Researcher: A lysine, with its long stem and charged tip, stands beside a helical patch of small and hydrophobic residues on our target, a DUF6378 domain-containing protein from an uncultured Caudovirales phage. The binder is a nanobody.

Target: MNEPGKKKSILEEAGELVAGPREDDYGPPIDDWKRTAAIWSAILGITITAEQACMCMVGVKISRQVNKPSRDNLVDAAGYLLCIEMIEEVVRNERLSKSV

Starting nanobody: QVQLVESGGGLVQAGGSLRLSCTASGRTDDIVAVAWFRQAPGKERDRVSAIILDTDGTWYHDSVKGRFTISRDNAKNTVYLQMNSLKPEDTAVYYCAAYAVDDDDPVDPTIYWGQGTQVTVSS

Folding the sequences together gives this model.
Amino acid sequence: MNEPGKKKSILEEAGELVAGPREDDYGPPIDDWKRTAAIWSAILGITITAEQACMCMVGVKISRQVNKPSRDNLVDAAGYLLCIEMIEEVVRNERLSKSV
Amino acid sequence: QVQLVESGGGLVQAGGSLRLSCTASGRTDDIVAVAWFRQAPGKERDRVSAIILDTDGTWYHDSVKGRFTISRDNAKNTVYLQMNSLKPEDTAVYYCAAYAVDDDDPVDPTIYWGQGTQVTVSS
């Protein structure tokens, strides 16, 4: 009742979840993915990157959507795609700093 | 930085047992998982077992399941591989690998390797 406008899109909602508190930048999500990648690398016996780990979580949400459609699956998948973009930006910036 | 030192390798008769140790030093709080690998001459390095330190979840290659046990001692920063009922085909250099999340790589996990310890199982 307090907001007669339209509800948030899945993109807006995903962006808020990935960013976390307003005082944070995009740094915290990458530390979580580094840990996930390390654990999965040990489990699988091959090197898994943070980007690959994040992409695998998109796959989990696709699987859940096929089984039982839910808006939360769409929001979560969009959030993981945003995390992939953040990871790729860190990689790009690292390459530029080393190519000097 | 993390350094790993393996110990406990040696020569043993078929059917015997050995216990390998992998002791970590340096920034050990960054380690999230440890795995044992082995490499026989002319073969690729194969994963033997792994342990996730936060959960004690463990994995074993089928060829060692039931004979080998991975474990850890938090207080000593040490992971063990107990190898029982050893067979000549277990002969290899055994390596431990630590999977760490540290500042040395801003994006991806870092894998630290020990120098290896020889295990030889004779008939």

Modeller: That is the target's Lys34, numbering sequentially along each chain without an antibody scheme. Every structure and binding outcome here is computed from a model of the interface, not measured.

Researcher: What do V32L, Y99M and D102L do to the nanobody?

Modeller: Predicted binding is reduced. Originally, Val32 in CDR1 rests on target Arg35, Ala38 and Ile39. In CDR3, Tyr99 covers target Ala38, Ser41 and Ala42, while Asp102's backbone hydrogen-bonds to Lys34. The variant has no reliable pose, so the cause is unclear.

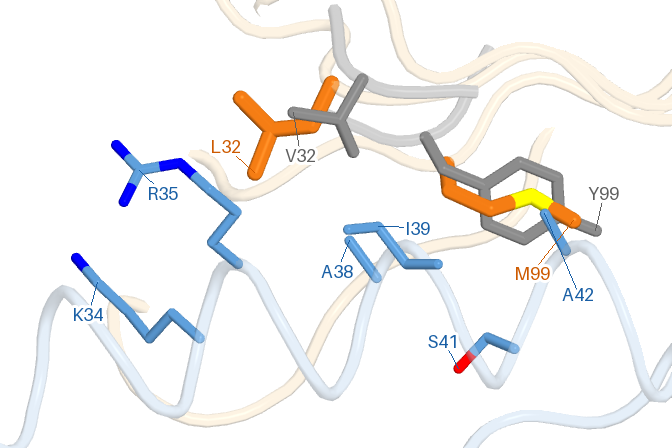
Y99M and V32L near target Ala38, Ile39 and Ala42, with old side chains gray, new ones orange and target residues blue. The close-ups each come from a single predicted structure, whose polar contacts are dashed; the description keeps to bonds found in a majority of the models.

Researcher: How about I52R, Y99F, D108Q and P109T?

Modeller: Predicted binding is essentially unchanged. Arg52 in CDR2 inherits isoleucine's contact with target Ile39, and Phe99 keeps tyrosine's partners. Gln108 loses aspartate's hold on target Thr49 and Ala50, and Thr109 keeps target Ala38 but not Ala37. New packing elsewhere may offset the losses. The start remains the running best.

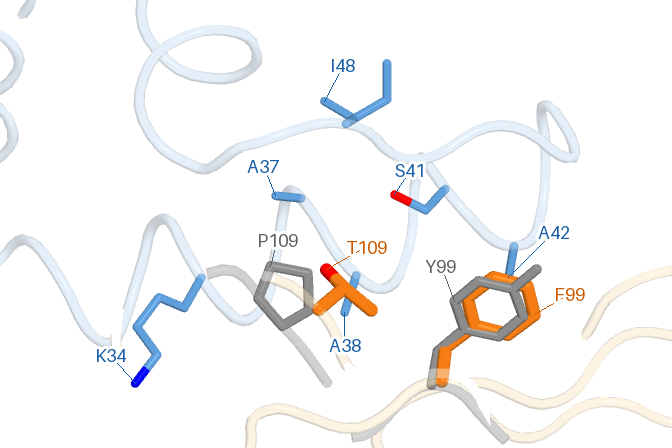
P109T and Y99F near target Ala37, Ala38, Ser41 and Ala42.

Researcher: And V32I, D102N and P106S?

Modeller: They reduce predicted binding. Pro106 in CDR3 previously lay against target Glu94, but with no dependable pose, I cannot separate its loss from the other edits.

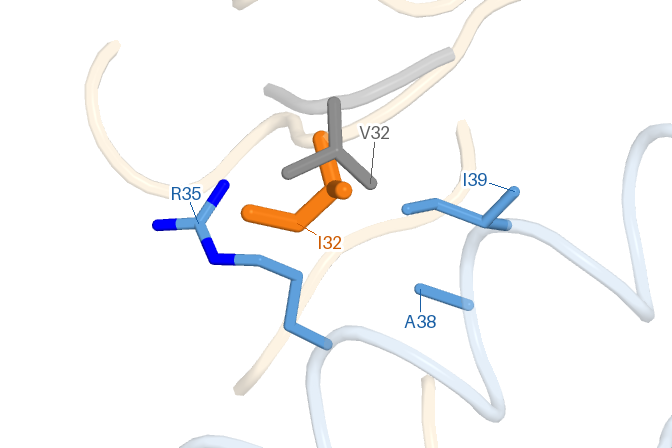
V32I beside target Arg35, Ala38 and Ile39.

Researcher: What does V107T do alone?

Modeller: Predicted binding is reduced, and the placement becomes uncertain. Val107 in CDR3 sits against target Val90 and Val91. Threonine swaps a methyl for a hydroxyl, which may lack a partner there.

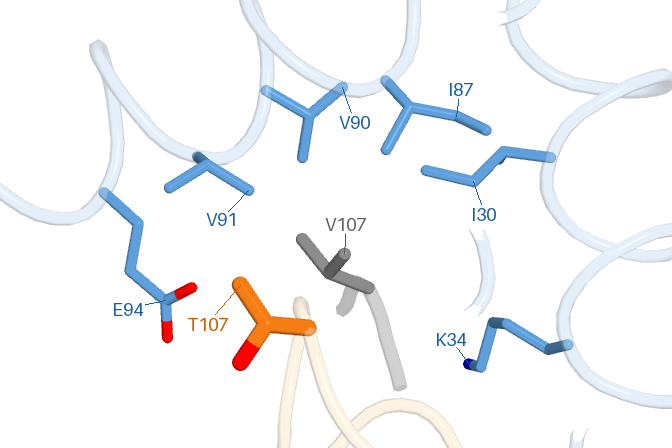
V107T laid onto the earlier pose, near target Ile87, Val90 and Val91.

Researcher: What about D104V, also in CDR3?

Modeller: Predicted binding is improved, making this the running best. Neither side chain touches the target steadily, so the effect is probably indirect, perhaps from removing charge from an acidic loop. Elsewhere, the nanobody's Ala50 gains contact with target Ala42.

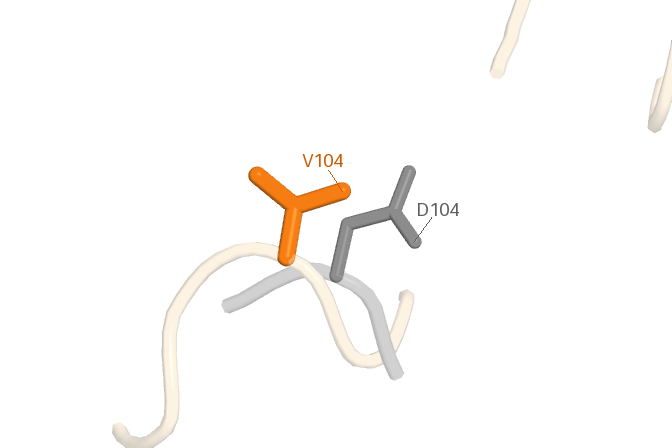
D104V, with no target residue close enough to be drawn.

Researcher: And V107T on that background?

Modeller: It reduces predicted binding. Threonine touches the same target residues as valine: Ile30, Ile87, Val90 and Val91. Burying an unpaired hydroxyl among them is a plausible cost.

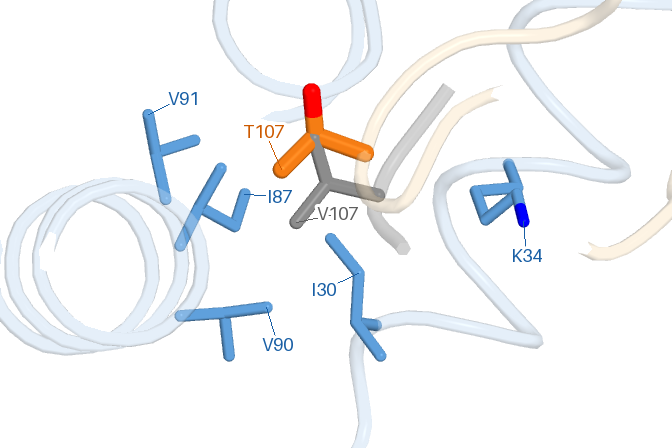
V107T among target Ile30, Ile87, Val90 and Val91.

Researcher: What follows from A33F, Y99T, D108S and P109Y?

Modeller: Predicted binding is greatly reduced, with no credible pose. Ala33 in CDR1 only grazed target Ala38 and Ala42, and Pro109 lay on Ala37 and Ala38. Aromatic rings may crowd those spots, while Thr99 gives up a covering ring.

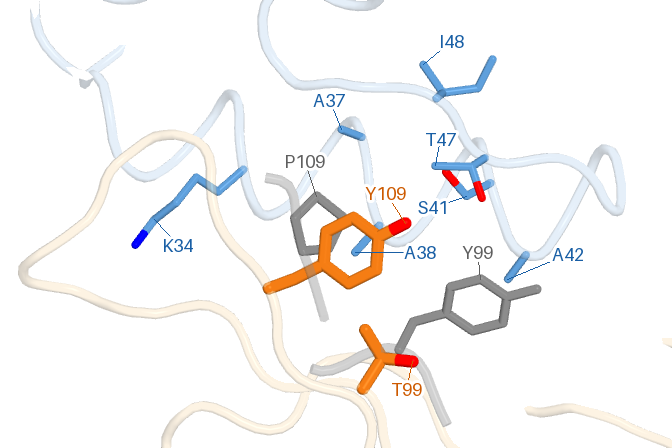
P109Y and Y99T near target Ala37, Ala38 and Ala42.

Researcher: How does V101T fare?

Modeller: Predicted binding is about unchanged, so valine stays. Both side chains lie against target Lys34 and Arg35, whose polar ends may make a hydroxyl tolerable at this CDR3 position.

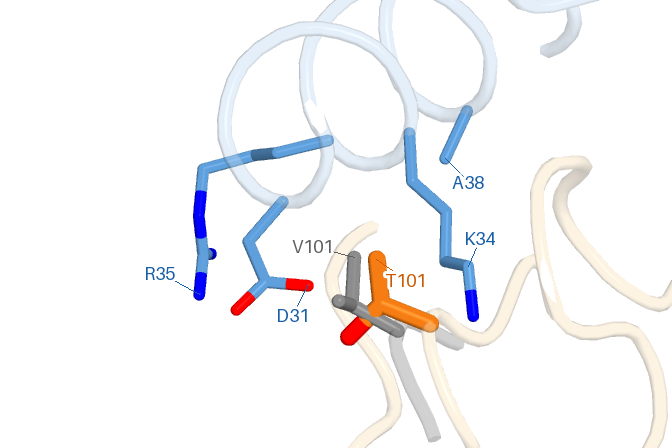
V101T beside target Lys34 and Arg35.

Researcher: Take I52W, D102K and P109I.

Modeller: Predicted binding is sharply reduced, and no pose is trustworthy. Tryptophan may be too bulky against target Ile39, and Lys102 could repel target Lys34, but neither is tested alone.

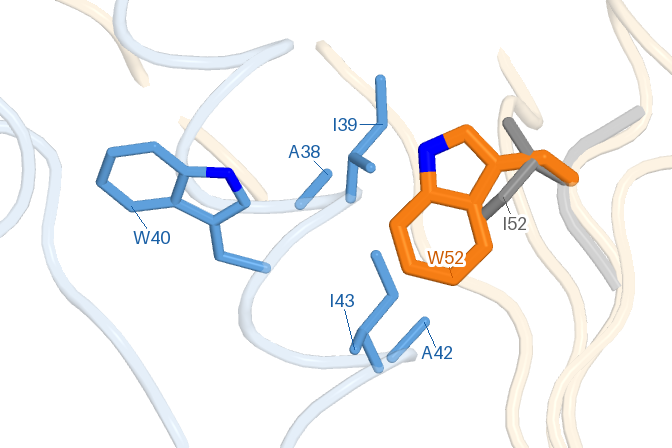
I52W laid onto the earlier pose, near target Ile39 and Ile43.

Researcher: What about A33E, D102E, D105N and P109L?

Modeller: They greatly reduce predicted binding, leaving the pose unresolved. Asp102 and Asp105 both offered backbone bonds to target Lys34. Losing Pro109's rigidity could disturb that loop, and Glu33 may bring charge against the target's alanines.

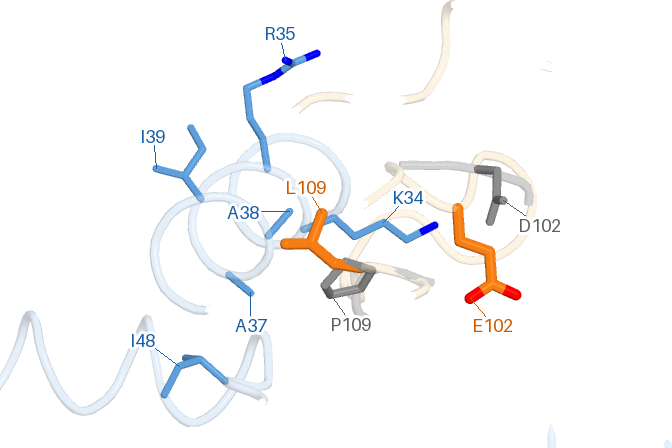
P109L and D102E laid onto the earlier pose, near target Lys34, Ala37 and Ala38.

Researcher: And G57S, Y99F and D108A?

Modeller: Predicted binding is improved, and all three join the running best. Position 57 in CDR2 still makes no steady contact, and Phe99 covers the same patch without tyrosine's hydroxyl. Ala108 drops aspartate's bond to target Ala50, whose backbone now pairs with Val107's instead. That exchange may help, though no edit is isolated.

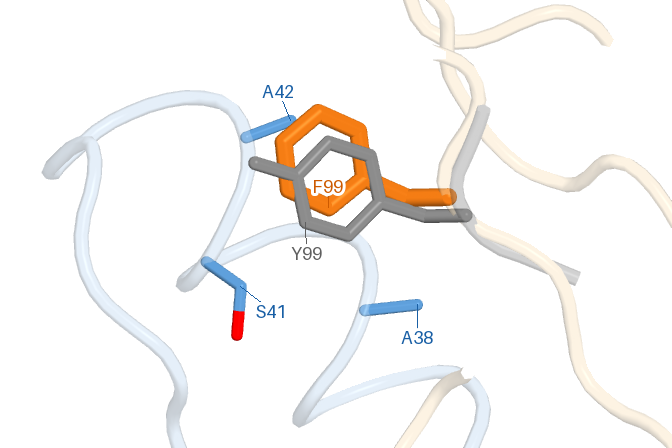
Y99F over target Ala38, Ser41 and Ala42.

Researcher: What do I52Y, D54Y, W59S and D105Q give?

Modeller: Greatly reduced predicted binding, without a settled pose. In CDR2, Ile52 and Trp59 covered target Ile39 and Ile43, while Asp54 only brushed Arg35. Serine probably leaves Ile43 exposed, though the other edits could matter as much.

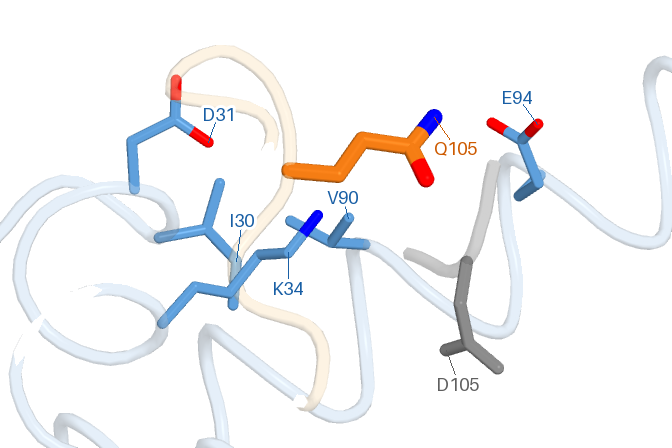
D105Q laid onto the earlier pose, near target Lys34 and Glu94.

Researcher: How about F99H, V101L, V107P and P109L?

Modeller: Predicted binding is heavily reduced, and the nanobody finds no convincing position. Proline lacks a backbone NH, which could break position 107's pairing with target Ala50. Histidine also makes the ring over target Ala42 more polar.

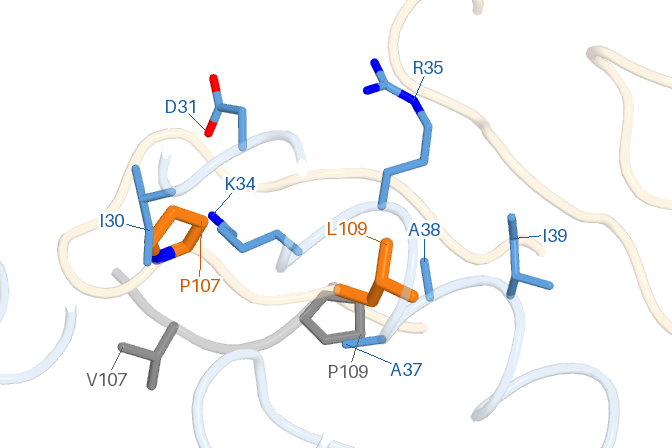
P109L and V107P laid onto the earlier pose, near target Lys34, Ala37 and Ala38.

Researcher: And S57K, F99Y, V101T and V107S?

Modeller: Predicted binding is greatly reduced. Lys57 stays clear of the target, and Ser107 keeps the backbone pairing. However, Tyr99 loses target Ala38, Thr101 loses Lys34, and nanobody Val32 and Trp59 leave target Ile39 and Ile43. Thinner hydrophobic packing may be responsible.

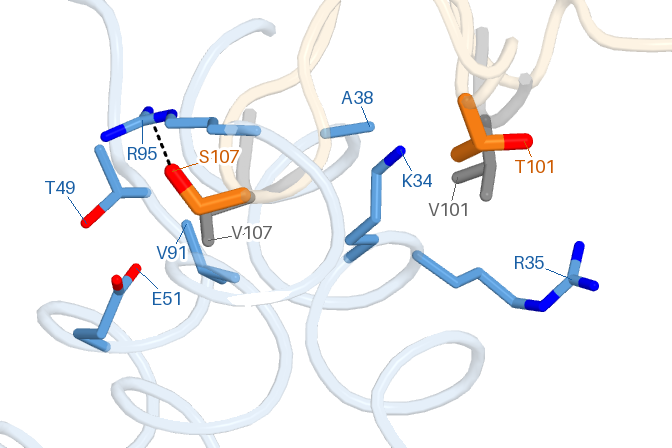
V107S and V101T near target Lys34, Arg35, Glu51 and Val91.

Researcher: What does P106Q do alone?

Modeller: Predicted binding is reduced. Proline's contact with target Glu94 gives way to a bond from Gln106's backbone to Lys34. Nanobody Asp105 trades Lys34 for a salt bridge with target Lys98, and Pro109 leaves Ala37. The new polar contacts apparently fail to repay the lost packing.

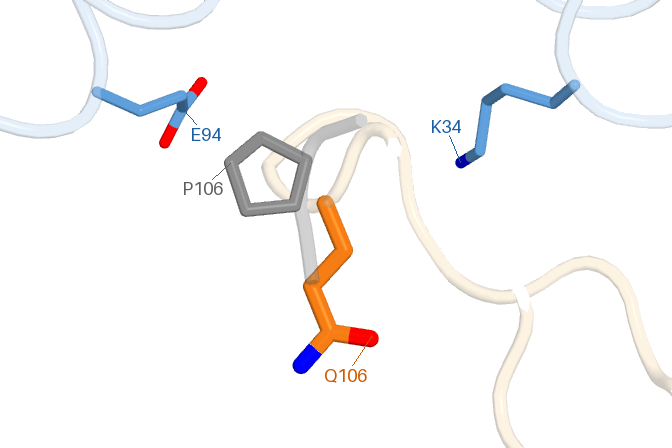
P106Q beside target Lys34 and Glu94.

Researcher: Consider A35V, F99V, V101W and V107Y.

Modeller: They strongly reduce predicted binding, and no firm pose emerges. Nanobody Ala35 and Phe99 both met target Ala42. Enlarging one and shrinking the other may spoil that fit, while two new aromatics could crowd CDR3.

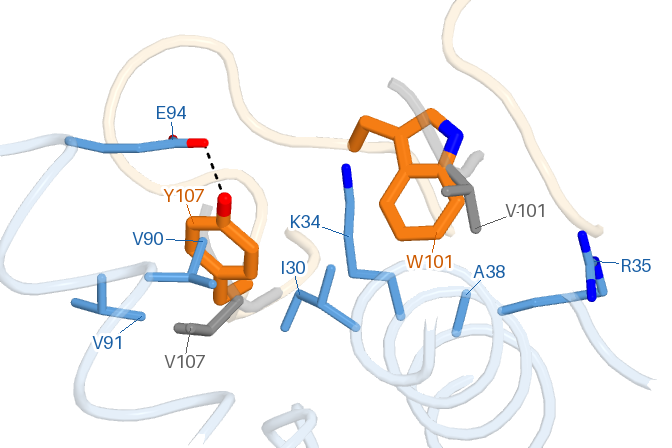
V107Y and V101W near target Lys34, Arg35 and Val91.

Researcher: What about D29S, D105T, P106Q and V107T?

Modeller: Predicted binding is improved, giving a new running best. Position 29 in CDR1 remains off the interface. Thr105 leaves target Lys34 to lie along Glu94, Arg95 and Lys98, its backbone bonding to Arg95. The backbones of Asp103 and Gln106 now hold Lys34. Thr107 keeps its backbone pairing, touches target Ile87 and Val91, and hydrogen-bonds to Glu51. P106Q and V107T each did poorly alone, so I infer that a rearranged loop gives the hydroxyl a partner.

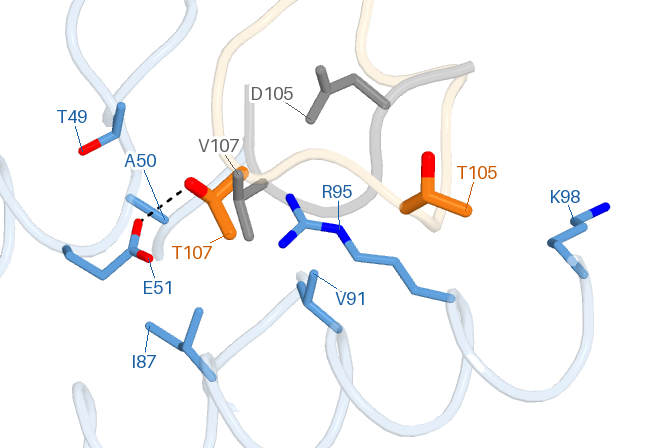
V107T and D105T near target Ala50, Glu51, Arg95 and Lys98.

Researcher: And T107I from there?

Modeller: Predicted binding is greatly reduced. Isoleucine keeps the backbone pairing and touches target Thr49 and Val91, but loses Ile87 and the bond to Glu51. In this arrangement, the hydroxyl seems worth more than added hydrophobic bulk.

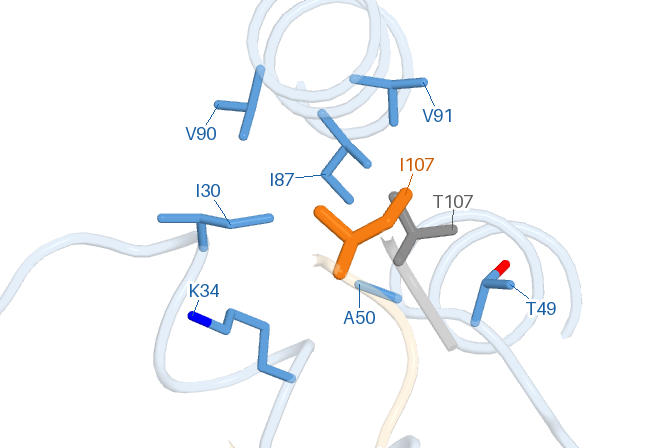
T107I near target Thr49, Ala50, Ile87 and Val91.

Researcher: How do A35I, D103S and T105D fare?

Modeller: Predicted binding is much reduced. Ser103 preserves the backbone bond to target Lys34, and Asp105 gains a salt bridge with Lys98 but loses Glu94. Ile35 presses on target Ala42, which alanine only skimmed, while nanobody Phe37, Ala50 and Trp59 lose their contacts. The larger side chain may wedge the surfaces apart.

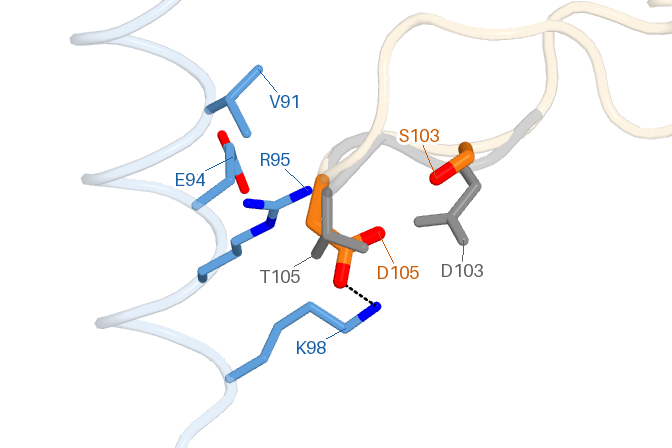
T105D and D103S near target Glu94, Arg95 and Lys98.

Researcher: Which design is best overall?

Modeller: The one carrying D29S, G57S, Y99F, D104V, D105T, P106Q, V107T and D108A. Its predicted binding is greatly improved over the start, with moderate confidence in the interface.

Final nanobody: QVQLVESGGGLVQAGGSLRLSCTASGRTSDIVAVAWFRQAPGKERDRVSAIILDTDSTWYHDSVKGRFTISRDNAKNTVYLQMNSLKPEDTAVYYCAAFAVDDVTQTAPTIYWGQGTQVTVSS

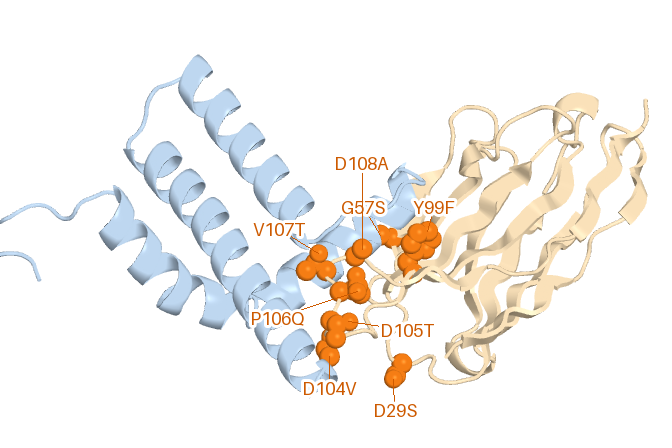
The final complex, target pale blue and binder pale orange, with side chains that differ from the start as orange spheres.

Researcher: What does this target want from a binder?

Modeller: The predictions favor close, largely hydrophobic coverage of its helix from Ala38 to Ile43. The nanobody supplies Val32 and Ile52 against Ile39, Trp59 against Ile43, an aromatic ring at 99 over Ser41 and Ala42, and Pro109 against Ala38. Its framework Arg47 bonds to the target backbone at the helix end.

In CDR3, they favor backbone bonds to target Lys34, Ala50 and Arg95, with uncharged side chains at 104, 105 and 108, though only 104 is tested alone. Threonine suits 107 when it can reach target Glu51. Avoid unpaired hydroxyls among hydrophobic residues, and be wary of bulk at nanobody positions 33, 35 and 109, although that evidence comes only from combined edits.